The target is a DUF2141 domain-containing protein from Sphingomonadaceae.

Target sequence: MIPLALVAITALHAVPQRDLGKAEGACRPSETGPAFMVQVDGLKDRSGLLKLEVYPSTDADFLDDDTHLVEKGLVFRRVEVSPAMTGPVRICVRVPSPGRYAISLLHDRNGDHRFNISIDGIGFASNPKLGWSKPKASNSSAIATSGITPTVIVINYRHGLSMRPDRP

Starting nanobody, numbered sequentially along its chain: QVQLVESGGGLVQAGGSLRLSCAASGFKHSIIVMAWYRQAPGKEREWVAAIHFDGSDTKYADSVKGRFTISRDNAKNTVYLQMNSLKPEDTAVYYCYVFSLRDYWGQGTQVTVSA

None of these binders has been made or tested; every structure and binding effect is a computed prediction.

The first candidate combines p.Ser30Ala in CDR1 with p.Arg102Tyr in CDR3 and is predicted to bind far more weakly than the baseline, the starting nanobody. Binder Ser30 hydrogen-bonds to the backbone of target Phe115 and Ile117, while binder Arg102 lies against target Leu63, Asp64 and Asp65. The pair removes a hydroxyl and a positive charge, but the candidate cannot be placed reliably, and neither loss can be singled out.

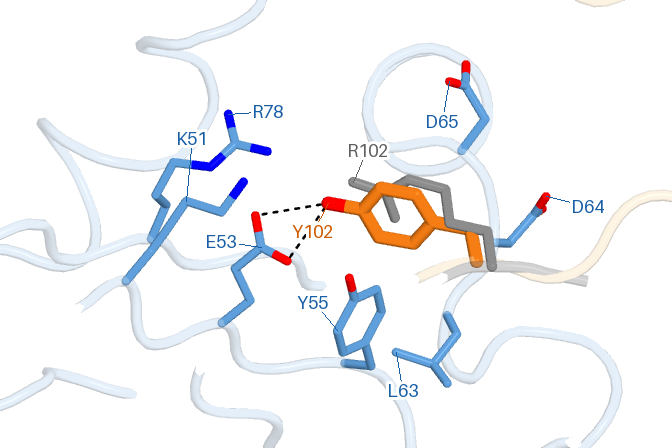
The p.Arg102Tyr site near target Leu63, Asp64 and Asp65, with the old side chain gray, the new one orange and target residues blue. In every panel, a dashed line is a polar contact in that particular model; the text goes by what most predictions agree on, which may be fewer bonds.

In CDR1, p.His29Phe sharply weakens predicted binding. Binder His29 rests on target Arg114 and Phe115 and hydrogen-bonds to the latter's backbone. Phenylalanine keeps a flat ring but lacks the polar nitrogens, which may be why no dependable complex emerges.

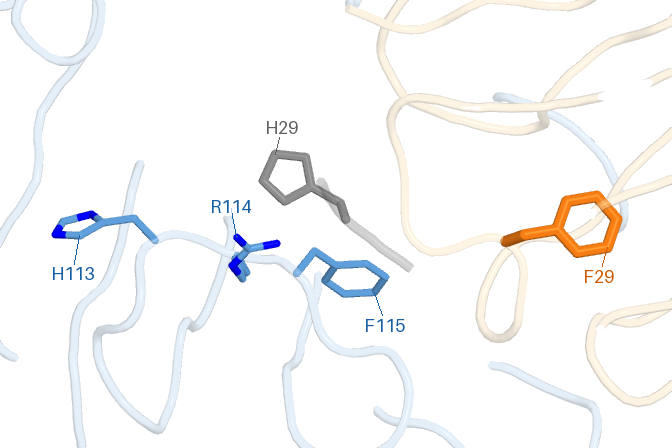
The p.His29Phe variant, laid onto the baseline pose, beside target His113, Arg114 and Phe115.

Modelled engagement of the target wanes with p.Ala50Met in CDR2. Binder Ala50 sets its lone methyl group against target Trp132. Methionine is also hydrophobic but much longer, so crowding is plausible, although the candidate's position is too uncertain to show it.

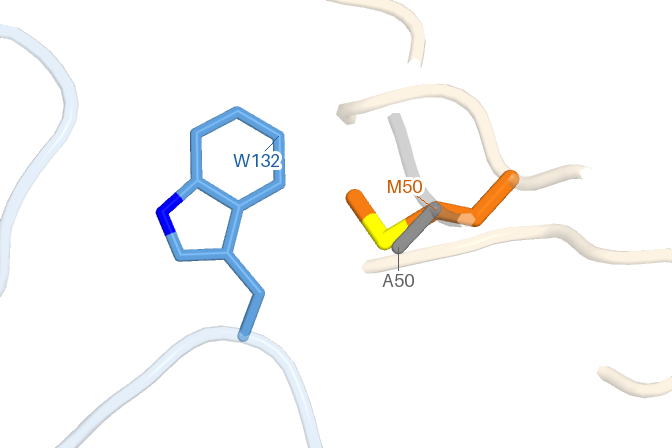
The p.Ala50Met site beside target Trp132.

Swap in p.Phe99Lys and the nanobody is expected to be a much weaker binder. In CDR3, Phe99 covers the target loop at Ser133, Lys134 and Pro135. The new arrangement is unresolved, but lysine presumably gives up the ring's broad packing surface while bringing a like charge near target Lys134.

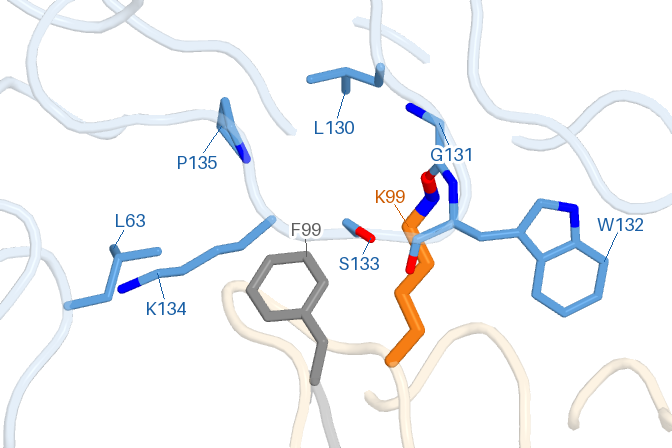
The p.Phe99Lys site along target Trp132, Ser133, Lys134 and Pro135.

Carrying p.Arg102Val and p.Asp103Gln, the nanobody is predicted to bind far worse than the baseline. Both CDR3 charges disappear: binder Arg102 beside target Asp64 and Asp65, and binder Asp103, which forms a salt bridge with target Lys134. No trustworthy binding mode results, and either substitution could be responsible.

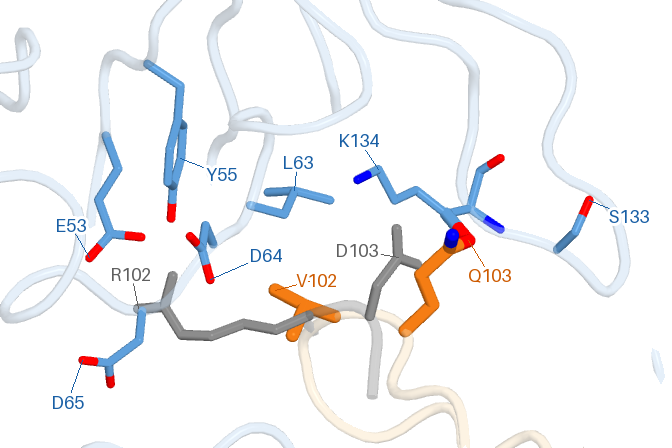
The p.Arg102Val and p.Asp103Gln sites near target Leu63, Asp64, Asp65 and Lys134.

The prediction for p.His52Tyr in CDR2 is a large loss of affinity. Binder His52 touches target Trp132 and hydrogen-bonds to the backbone of target Leu161. A larger rigid ring may not fit between them, though the model settles on no clear placement.

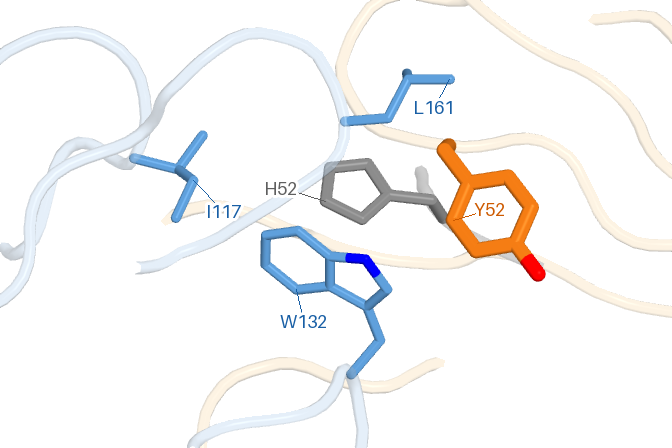
The p.His52Tyr site among target Ile117, Trp132 and Leu161.

Against the baseline, the candidate with p.Ile32Glu and p.Phe99Leu binds more weakly in the model. Ile32 in CDR1 sits on target Phe115 and Ile117, a greasy patch likely to disfavor a carboxylate. Leucine also offers the target's Ser133 to Pro135 loop less surface than phenylalanine. The candidate's contacts are uncertain, and the two effects cannot be separated.

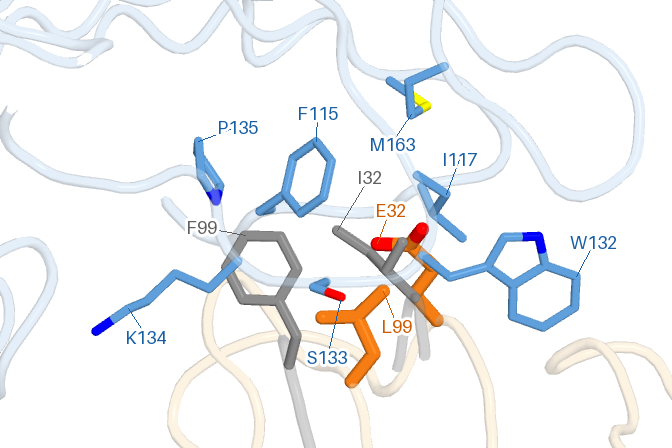
The p.Ile32Glu and p.Phe99Leu sites with target Phe115, Ile117 and Trp132 to Pro135.

Introducing p.His52Lys strengthens predicted binding. Binder Lys52 keeps histidine's contact with target Trp132 but, in this model, lacks its hydrogen bond to target Leu161, so the contacts do not explain the gain. A slender, flexible chain may lie along the indole more easily than either histidine or tyrosine. This candidate becomes the baseline.

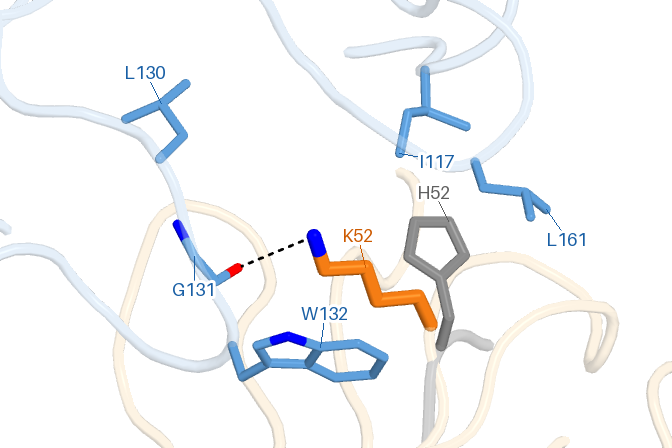
The p.His52Lys site among target Ile117, Trp132 and Leu161.

With p.Ile51Tyr in CDR2, computed engagement of the target stays about the same. Both side chains only graze target Trp132, so the position seems to contribute little directly. The baseline keeps isoleucine.

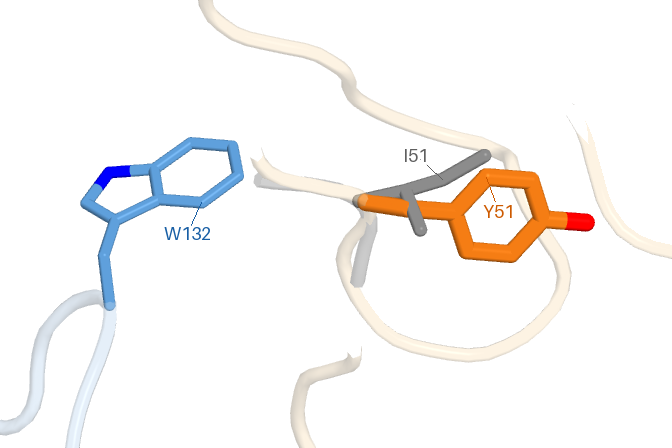
The p.Ile51Tyr site near target Trp132.

Swap in p.Phe53Trp and the nanobody is expected to bind much like the baseline. Phe53 in CDR2 contacts target Ile117, Arg158, Leu161 and Met163; tryptophan retains only the first two. Those may be the ones that matter, as either ring can reach them. Phenylalanine stays.

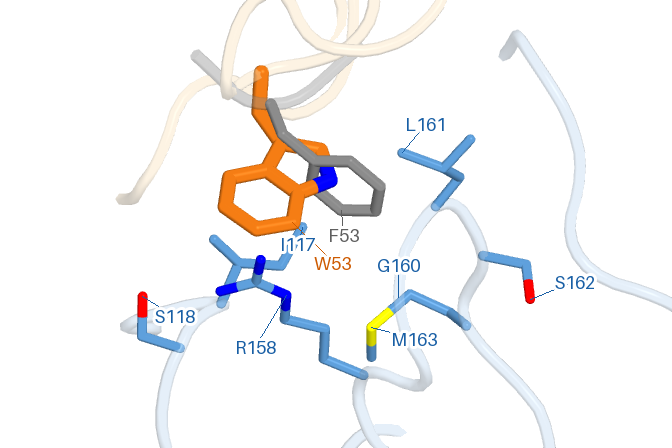
The p.Phe53Trp site among target Ile117, Arg158, Leu161 and Met163.

Carrying p.Ser30Gln, the nanobody binds worse than the baseline in the prediction. Glutamine preserves the backbone-to-backbone bond with target Phe115, the bond to target Ile117 and the contact with target Asn116. It loses serine's additional bond to Phe115 and its packing on Phe115 and Ile117, while binder Phe99 slips off target Pro135. A short side chain apparently lets CDR1 sit closer to this loop.

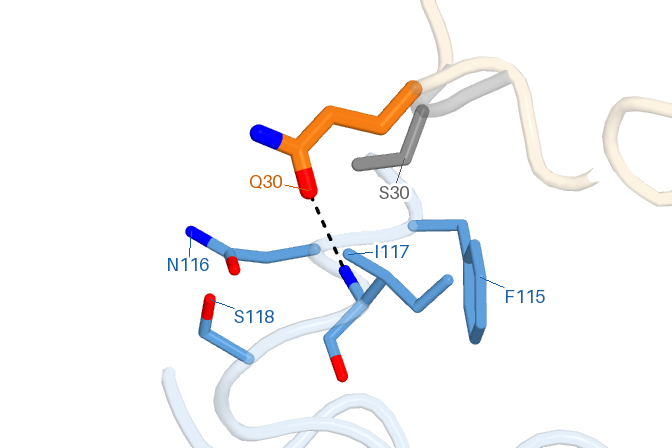
The p.Ser30Gln site along target Phe115, Asn116 and Ile117.

For p.Ala50Arg, the computed verdict is strongly affinity-reducing, with no credible docked arrangement. Arginine can stack on tryptophan, but alanine's methyl already reaches target Trp132. Together with the methionine result, this suggests there is no room for a long side chain.

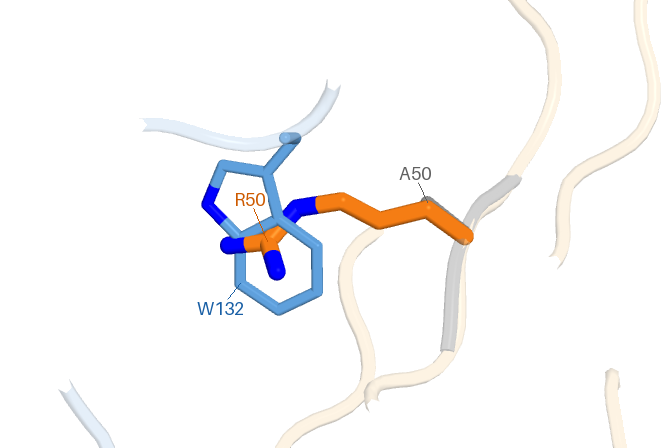
The p.Ala50Arg variant, laid onto the baseline pose, beside target Trp132.

Compared with the baseline, the candidate with p.Asp57Ser and p.Phe99Trp is predicted to bind far more tightly. In CDR2, Ser57 only brushes target Trp132 and Leu161, where aspartate pressed a charge against both. Binder Trp99 keeps the contacts with target Ser133 to Pro135 and trades target Leu63 for Trp132. Elsewhere, binder Asp54 gains contact with target Leu161, and binder Arg102 forms a salt bridge with target Asp64. Broader aromatic packing and less charge on a hydrophobic surface could both help, but their shares are unknown. Both substitutions enter the baseline.

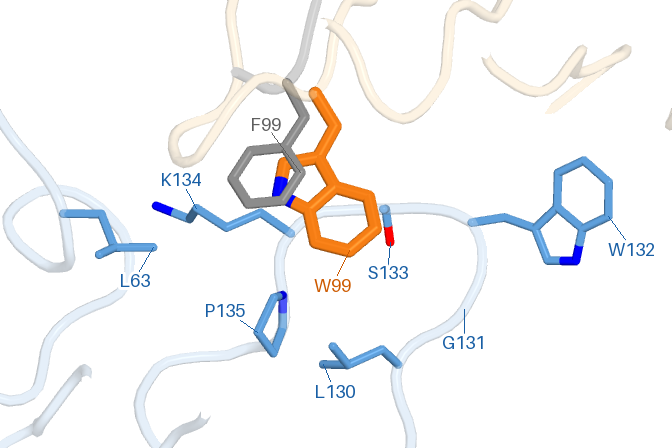
The p.Phe99Trp site with target Leu63 and Trp132 to Pro135.

In CDR3, p.Arg102Asn strengthens modelled binding. Asparagine gives up arginine's contact and salt bridge with target Asp64, stays against target Leu63, and hydrogen-bonds to both the Leu63 backbone and target Lys134. Binder Asp103 also loses its salt bridge with Lys134. A compact amide that donates and accepts hydrogen bonds seems to suit this spot better than the charge pairs do. The substitution is carried forward.

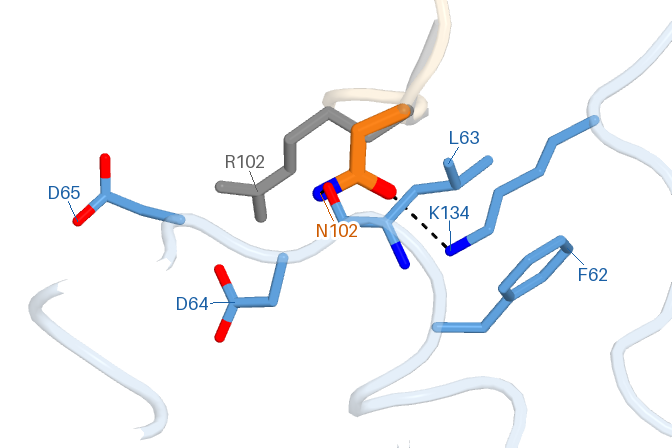
The p.Arg102Asn site among target Leu63, Asp64 and Lys134.

Predicted engagement is essentially unchanged by p.Lys59Arg in CDR2. Both long, positively charged side chains lie against target Trp132, and the guanidinium adds no new partner. Lysine is retained.

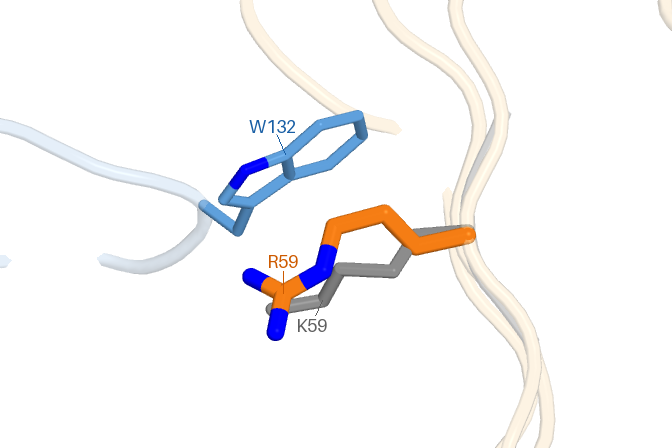
The p.Lys59Arg site beside target Trp132.

The best design carries p.His52Lys, p.Asp57Ser, p.Phe99Trp and p.Arg102Asn. It is predicted to bind far better than the starting nanobody, with a confidently modelled interface.

Final sequence: QVQLVESGGGLVQAGGSLRLSCAASGFKHSIIVMAWYRQAPGKEREWVAAIKFDGSSTKYADSVKGRFTISRDNAKNTVYLQMNSLKPEDTAVYYCYVWSLNDYWGQGTQVTVSA

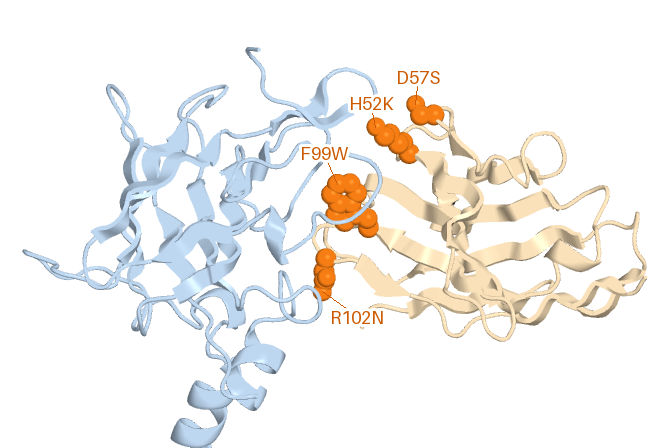
The whole final complex, with the target pale blue, the binder pale orange and the side chains that differ from the start as orange spheres.

The predictions favor surrounding target Trp132, which binder Val33, Ala50, Lys52, Lys59 and Trp99 all touch. Position 50 does best small, and position 59 accepts lysine or arginine. Position 52 prefers flexible lysine, which in the final model also hydrogen-bonds to the backbone of target Leu161. A large aromatic at 99 covers the target loop through Pro135, beside binder Tyr97, which bonds to the backbone of target Lys134. Tryptophan at 99 is supported only together with serine at 57.

Along target Arg114 to Ile117, the models favor small, polar side chains that can bond to the backbone, as binder His29 and Ser30 do, backed by hydrophobic Ile32 and Leu101. Either phenylalanine or tryptophan serves at 53. At 102, a short amide linking target Leu63 and Lys134 is preferred to arginine and its salt bridge.

The predictions argue against long side chains at 50, tyrosine at 52, phenylalanine at 29, glutamine at 30 and lysine at 99. Alanine at 30, glutamate at 32, leucine at 99, tyrosine or valine at 102 and glutamine at 103 appear only in unfavorable pairs, so their individual costs remain open.